The target was an alpha-L-rhamnosidase C-terminal domain-containing protein from Streptomyces.

Target sequence: MHRTVAGLAAAGPGWRRLRIAPVPGGDLTWAKAAHETPYGRAEAGWRIEGGTLVVEALIPPNTRAEVQLPDGSDPLEIGSGRHTFRCPYTAPAWPPTAIRHP

Starting nanobody, numbered sequentially along the chain: QVQLVESGGGLVQAGGSLRLACIASGRTFSRSNMAWFRQAPGKEREFVAAIYSRNGNTYYGESVKGRFTISRDNAKNTVYLQMNRLKPEDTAVYFCAARYFITDDDGTIHLKEFWGQGTQVTVSS

This is the structural model for those sequences.
């Protein structure tokens, strides 16, 4: 199960709320994971395309997710369905990843 | 659609101070995260400071912490970098940058990043 590297986690009881927080690592260029929740299948994955990090998520019906991209931007809240995010990856970090971790 | 224009650079003696300003045009300044980066000749671009829109948190690179201060004035669409106790090692082109989210027509959410043209800071010994 690659949920930690892909950044797929429950953010509340029964997976009614989810967290999508990809953690791109030095020598990995992609990761993905899935989990069967009581509300249906949840998916999260990321890949590096040139200087762009692409994040994709499938959020089950009647659930919501919080997305924390690795660049330190404010988290986004998303509803059910398929979602795609594109953000800079090779740009200098903002702020450096170590400073930004909770 | 966002333009960033830096000003306030120049020549200063070591130990001196400068205040950089970055004026943003565009409708999303108050919701944008803002940062300063710098690049010296022959070196990679280096993070200097950031100020985040949601909570106003600030972050500093280790080499400038305690000497530089980032702030923003949403009414003027401006972010500032106050640089105190300048050292020759601070000599660089300083770039202002902004990041914010936009949604494409197909529903894809992009984190967009915009850069200014840079302003030269030269610190003489």
């Amino acid at each position: 199960m690659h949920r930690t590297v892909a950044g797929l986690a429950a953010a509340g009881p029964g997976w009614r709320r989810l967290r999508i927080a990809p953690v791109p690592g030095g020598d990995l260029t992609w990761a993905k994971a899935a989990h069967e929740t009581p509300y249906g299948r949840a998916e999260a994955g990321w890949r590096i395309e040139g200087g762009t990090l692409v994040v994709e998520a499938l959020i089950p019906p009647n659930t919501r997710a919080e997305v924390q991209l690795p660049d330190g931007s404010d988290p986004l809240e998303i509803g059910s369905g398929r979602h795609t995010f594109r953000c800079p990856y090779t740009a200098p970090a903002w702020p450096p990843t170590a400073i930004r971790h909770p | 659609q966002v333009q960033l224009v830096e000003s306030g650079g120049g020549l200063v003696q070591a130990g001196g101070s400068l205040r950089l300003a970055c004026i943003a045009s565009g409708r999303t300044f108050s919701r944008s995260n803002m940062a300063w980066f710098r690049q010296a000749p022959g070196k990679e671009r280096e993070f200097v400071a950031a100020i985040y829109s949601r909570n106003g948190n600030t972050y500093y690179g280790e080499s400038v912490k305690g000497r530089f201060t980032i702030s923003r004035d949403n009414a003027k669409n401006t972010v500032y970098l106050q640089m105190n106790r300048l050292k020759p090692e601070d000599t660089a082109v300083y770039f202002c940058a902004a990041r914010y989210f936009i949604t494409d027509d197909d529903g894809t959410i992009h984190l967009k990043e915009f850069w200014g043209q840079g302003t030269q800071v030269t610190v003489s010994s």

All structures were computed, and every statement about binding is a prediction drawn from a modeled interface, not a measurement.

G107T+E113D, when placed in the starting nanobody, seemed unfavorable to predicted binding. In CDR3, G107 had grazed target T84 and E113 had rested against target P88. The variant could not be placed reliably on the target, so it was unclear whether the added bulk at 107 or the shorter acid at 113 was responsible.

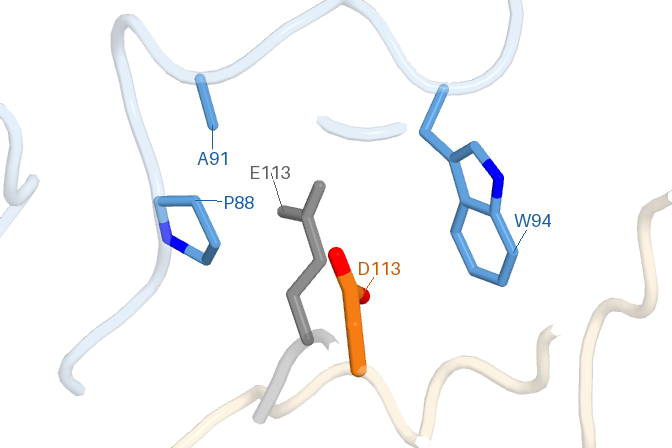
E113D near target P88, A91 and W94, with the old side chain in gray, the new one in orange and target residues in blue. These views use one predicted model apiece and draw its polar contacts as dashes; the text goes by what most predictions agree on, which may be fewer bonds.

N33M+F101V appeared to impair modeled binding severely. N33 in CDR1 had touched target W94, while the F101 ring in CDR3 had covered target L69, S73 and L76. No dependable complex emerged. Valine may have been too small for that largely hydrophobic patch, although the methionine could also have contributed.

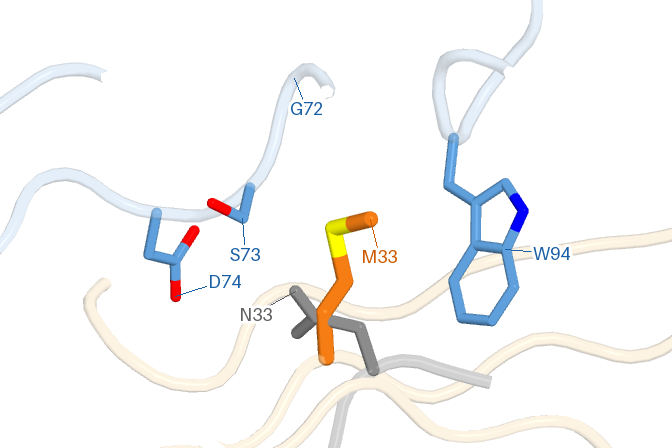
N33M with target G72, S73, D74 and W94.

In this binder, N33F+S53R left predicted binding about the same. F33 retained contact with target W94 and reached target S73, while R53 in CDR2 replaced the serine's hydrogen bond to target D74 with one involving backbone. Binder E113 and W115 gained contact with W94 as binder A35 lost it. These changes may have offset one another, and the starting nanobody remained the parent sequence.

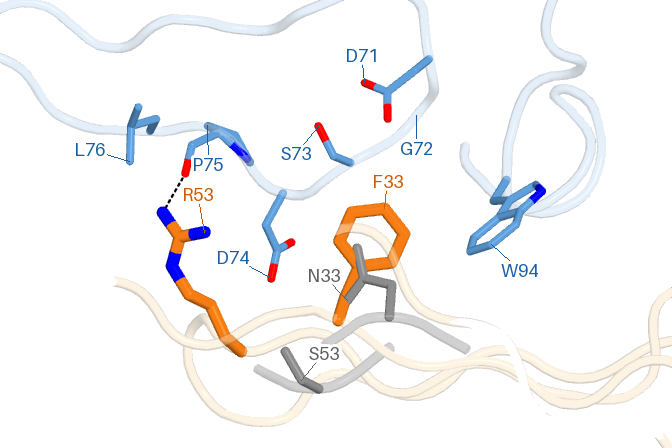
N33F+S53R with target D71 to L76 and W94.

R99S+F101K seemed highly unfavorable to modeled binding. R99 in CDR3 had formed a salt bridge with target D71 and lain against target W94, and serine offered neither the charge nor the reach. Lysine at 101 also put a charge where a ring had met two target leucines. Either change could explain the lack of a well-defined complex.

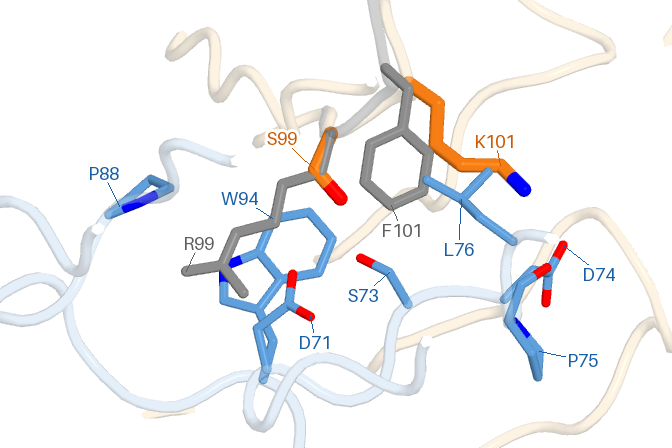
R99S+F101K, overlaid on the parent's pose, with target D71, S73, D74, L76 and W94.

R99L+E113K appeared to weaken predicted binding greatly, leaving the binding geometry uncertain. Leucine could offer target W94 a nonpolar surface but could not pair with target D71. The second mutation reversed the charge beside target P88, and the two effects could not be separated.

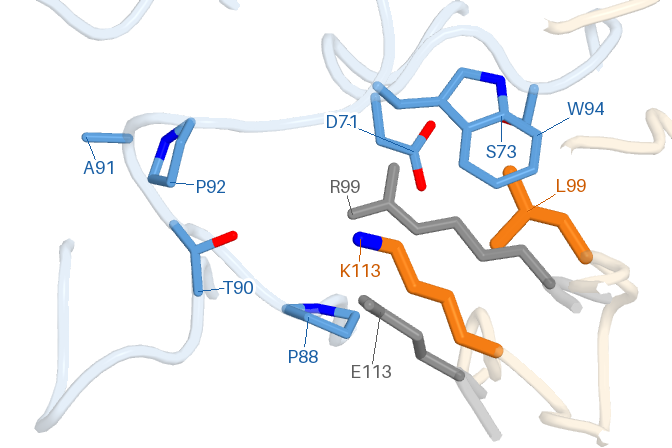
R99L+E113K with target D71, P88, P92 and W94.

A35L+L111F sharply reduced modeled binding. A35 in CDR1 had sat against target W94. L111 in CDR3 had contacted target D71, C87 and P88 while pairing its backbone with that of target R86. Both replacements were larger, so crowding was a plausible cause, but no reliable pose was available to confirm it.

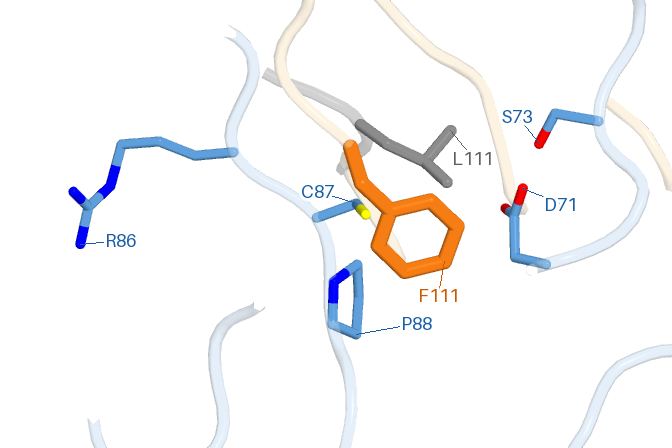
L111F, overlaid on the parent's pose, with target D71, R86, C87 and P88.

F101L+L111A seemed detrimental to predicted binding and also gave no settled complex. Here both side chains shrank, probably leaving less cover for target L69 and L76 on one side and target C87 and P88 on the other. Together with the preceding design, this hinted that leucine was a suitable size at 111, though neither change there was tested alone.

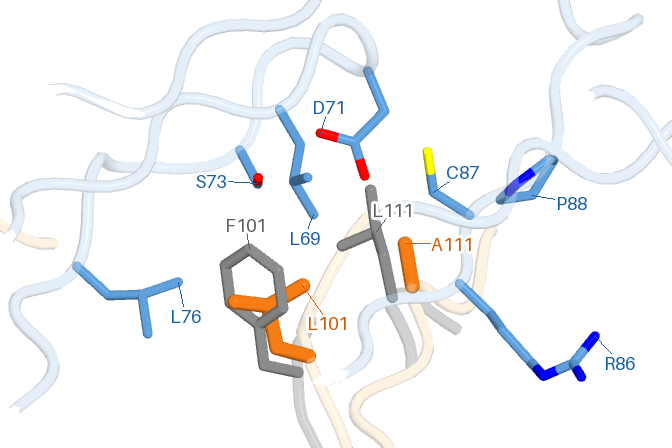
F101L+L111A with target L69, L76, C87 and P88.

R54S+I102V appeared to improve modeled binding, and the design became the parent sequence. R54 in CDR2 had touched target D74 and formed a hydrogen bond to it involving backbone. S54 also touched and hydrogen-bonded to D74, suggesting that a positive charge was unnecessary there. Position 102 in CDR3 had no consistent target contact before or after, so the contacts did not explain any part it played.

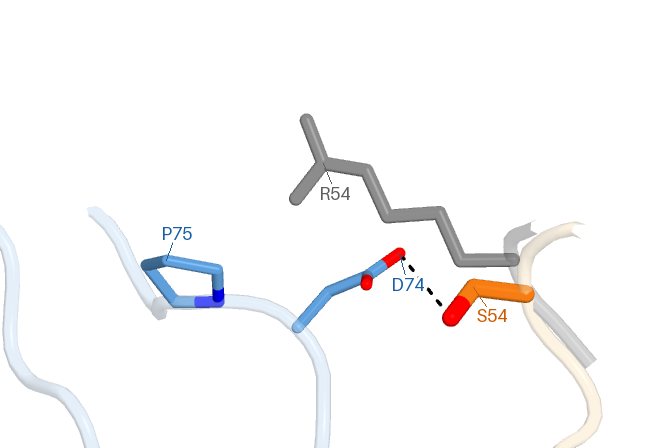
R54S with target D74 and P75.

In the new parent, Y52E+R99N greatly reduced predicted binding, and no credible pose was found. Y52 in CDR2 had lain against target G72 and S73, and R99 against target W94. Glutamate brought a negative charge toward a loop already carrying target D71 and D74, while asparagine removed a positive one, so repulsion may have compounded the loss of packing.

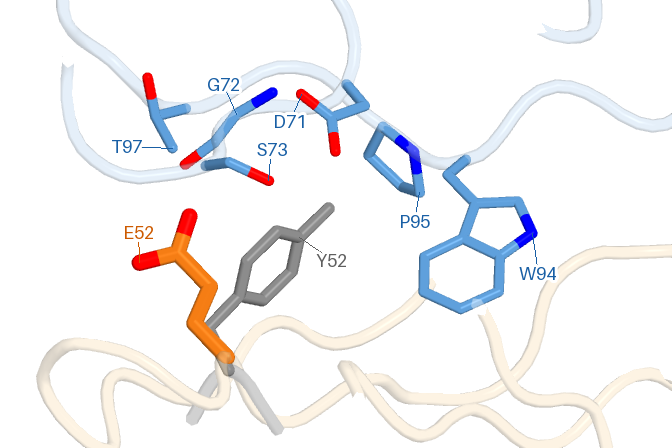
Y52E, overlaid on the parent's pose, with target D71, G72, S73 and W94.

A50L+R99W seemed strongly unfavorable to modeled binding. A50 in CDR2 had made no lasting contact, whereas R99 had packed against target W94. The variant's placement was unresolved, but added hydrophobic bulk at these two positions apparently did not make up for the arginine.

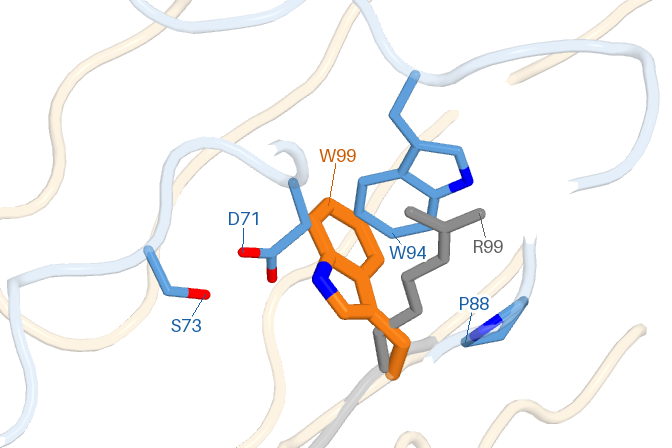
R99W, overlaid on the parent's pose, with target D71, S73, P88 and W94.

S54Y+K112L appeared to strengthen predicted binding and was carried forward. Y54 gave up the serine's hydrogen bond but lay against both target D74 and P75, and proline is a good partner for an aromatic ring. Elsewhere, binder N33 gained a hydrogen bond to D74, and binder R99 and I109 gained contacts with target P88 and L76, respectively. Position 112 in CDR3 had no steady contact in either form, though an indirect contribution remained possible.

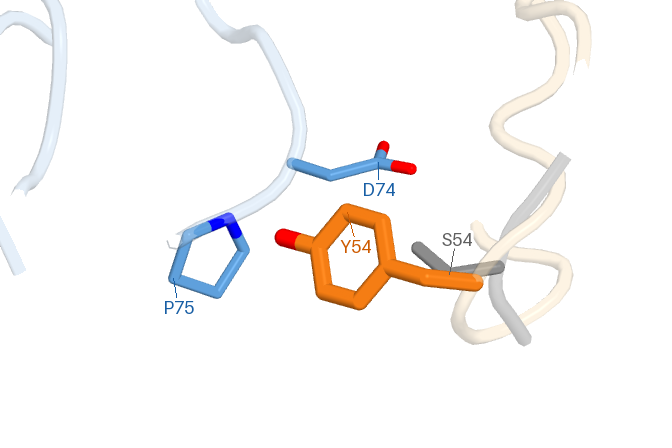
S54Y with target D74 and P75.

Y54H+R99F lowered modeled binding substantially and yielded no trustworthy complex. Histidine offered a smaller ring to target D74 and P75. In this parent, R99 had bridged to target D71 while touching target P88 and W94, a combination phenylalanine could not reproduce. Every design replacing R99 had fared much worse, which implicated the arginine, although each carried a second mutation.

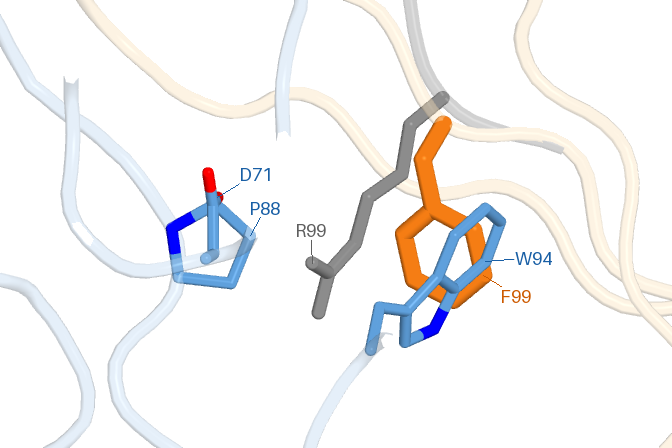
R99F with target D71, P88 and W94.

A50R+H110S seemed favorable to predicted binding, and both mutations entered the parent sequence. Where alanine had made no steady contact, R50 packed against target W94 and hydrogen-bonded to the backbones of target D71 and W94. Its length and multiple donors probably suited the gap between these loop segments. In CDR3, S110 only brushed target R86, against which histidine had packed, and binder Y54 gained a backbone hydrogen bond with target D74. R50 was the likelier source of the gain, but was not isolated.

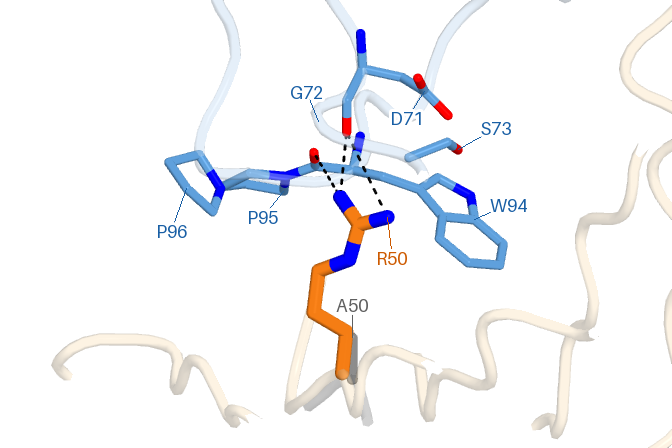
A50R with target D71, G72, W94 and P95.

N33V+S53N appeared to impair modeled binding severely. Both original residues had hydrogen-bonded to target D74. V33 instead packed against target G72, S73 and W94, and N53 made no stable contact. Binder R50 exchanged its bonds to the target D71 and W94 backbones for one to target P95. Binder R99 gained a bond to the D71 backbone, and framework F37 lost target P92. The extra packing apparently could not compensate for the disrupted polar network.

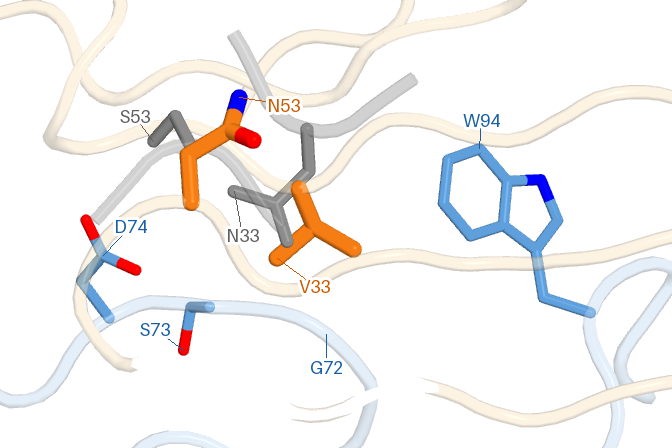
N33V+S53N with target G72, S73, D74 and W94.

S53N+Y59P reduced predicted binding. This time N53 hydrogen-bonded to and touched target D74, so asparagine could make that contact, although binder N33 lost its own bond to D74. Y59 in CDR2 had covered target P95 and P96, whereas proline only skimmed P95. The missing aromatic surface was a plausible cause, but S53N was common to two weaker designs and may have contributed.

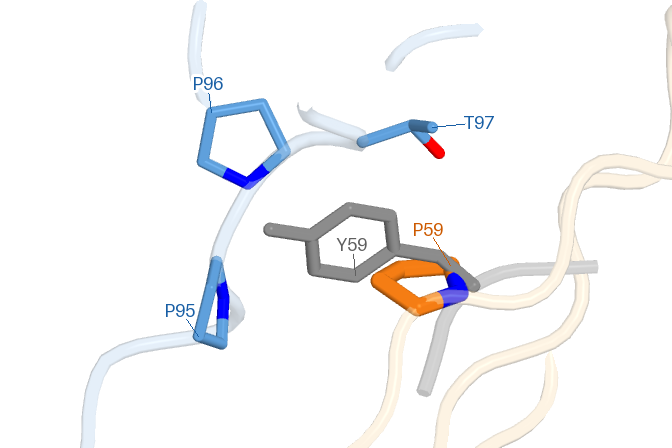
Y59P with target P95, P96 and T97.

Y54S+F101I seemed very unfavorable to modeled binding, with no convincing pose. Y54 had contacted target D74 and P75, and F101 had spanned target L69, S73, D74 and L76. Because serine at 54 had been accommodated in an earlier parent, suspicion fell mainly on isoleucine, which is hydrophobic but lacks the ring's broad, flat face.

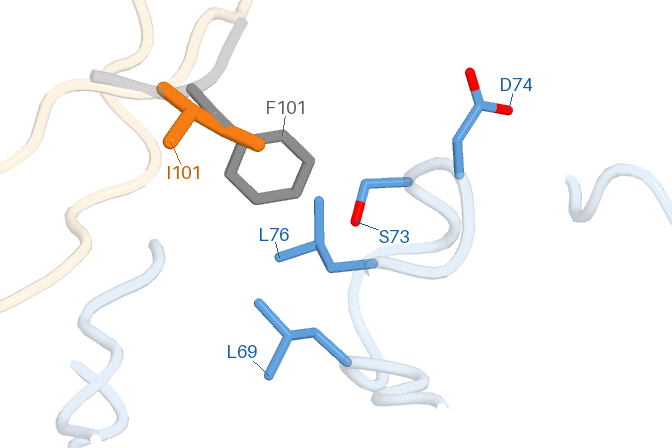
F101I with target L69, S73, D74 and L76.

Y54Q+F101Y appeared to improve predicted binding and was retained. Q54 kept the packing and backbone hydrogen bond with target D74 but no longer touched target P75. Y101 stayed against target L76 and, while losing the other packing contacts of phenylalanine, added a hydrogen bond to the D74 backbone. A ring with a hydroxyl may suit this boundary between nonpolar and polar surface, though the gain belonged to the pair.

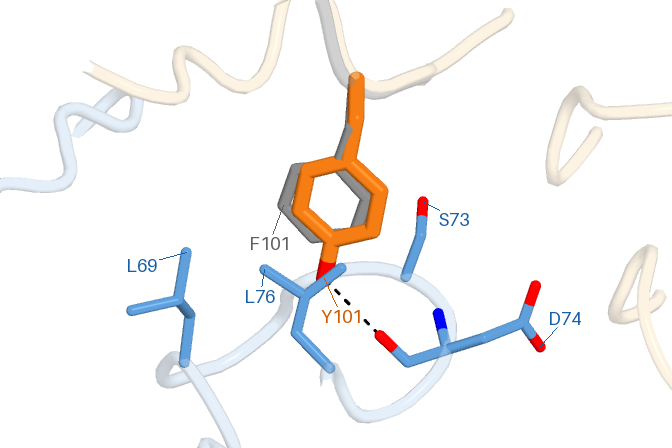
F101Y with target L69, S73, D74 and L76.

This design was the best overall. It carried A50R+R54Q+F101Y+I102V+H110S+K112L, had a confidently modeled interface and was predicted to bind far better than the starting nanobody.

Final sequence: QVQLVESGGGLVQAGGSLRLACIASGRTFSRSNMAWFRQAPGKEREFVARIYSQNGNTYYGESVKGRFTISRDNAKNTVYLQMNRLKPEDTAVYFCAARYYVTDDDGTISLLEFWGQGTQVTVSS

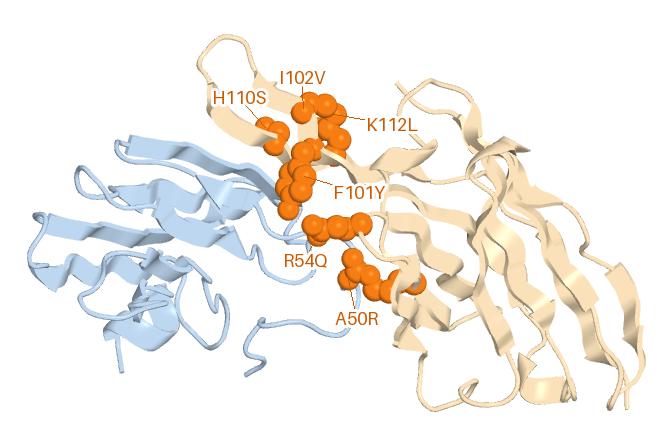
The final complex, with the target in pale blue, the binder in pale orange and side chains that differ from the start as orange spheres.

Overall, the predictions favored a binder that engaged three parts of the target. Along the strand from target T84 to P88, binder I109 and L111 supplied backbone pairing and medium-sized hydrophobic side chains, supported by binder T108. Around target W94, they favored small residues at binder 35 and 97, a hydrogen bond from E113, and long, positive side chains at 50 and 99, with R99 also pairing with target D71. Binder F37, F47, Y59 and W115 provided aromatic cover for the neighboring prolines. At target D74 and L76, the preferred arrangement was serine at binder 53, a residue able to contact D74 at the more tolerant position 54, and an aromatic ring at 101, with tyrosine in the best design.

The predictions disfavored designs that replaced R99, removed the ring at 101 or 59, resized L111, enlarged A35, put an acid at 52 or lost hydrogen bonds to target D74. Since all mutations were tested in pairs, these single-position preferences remained inferences.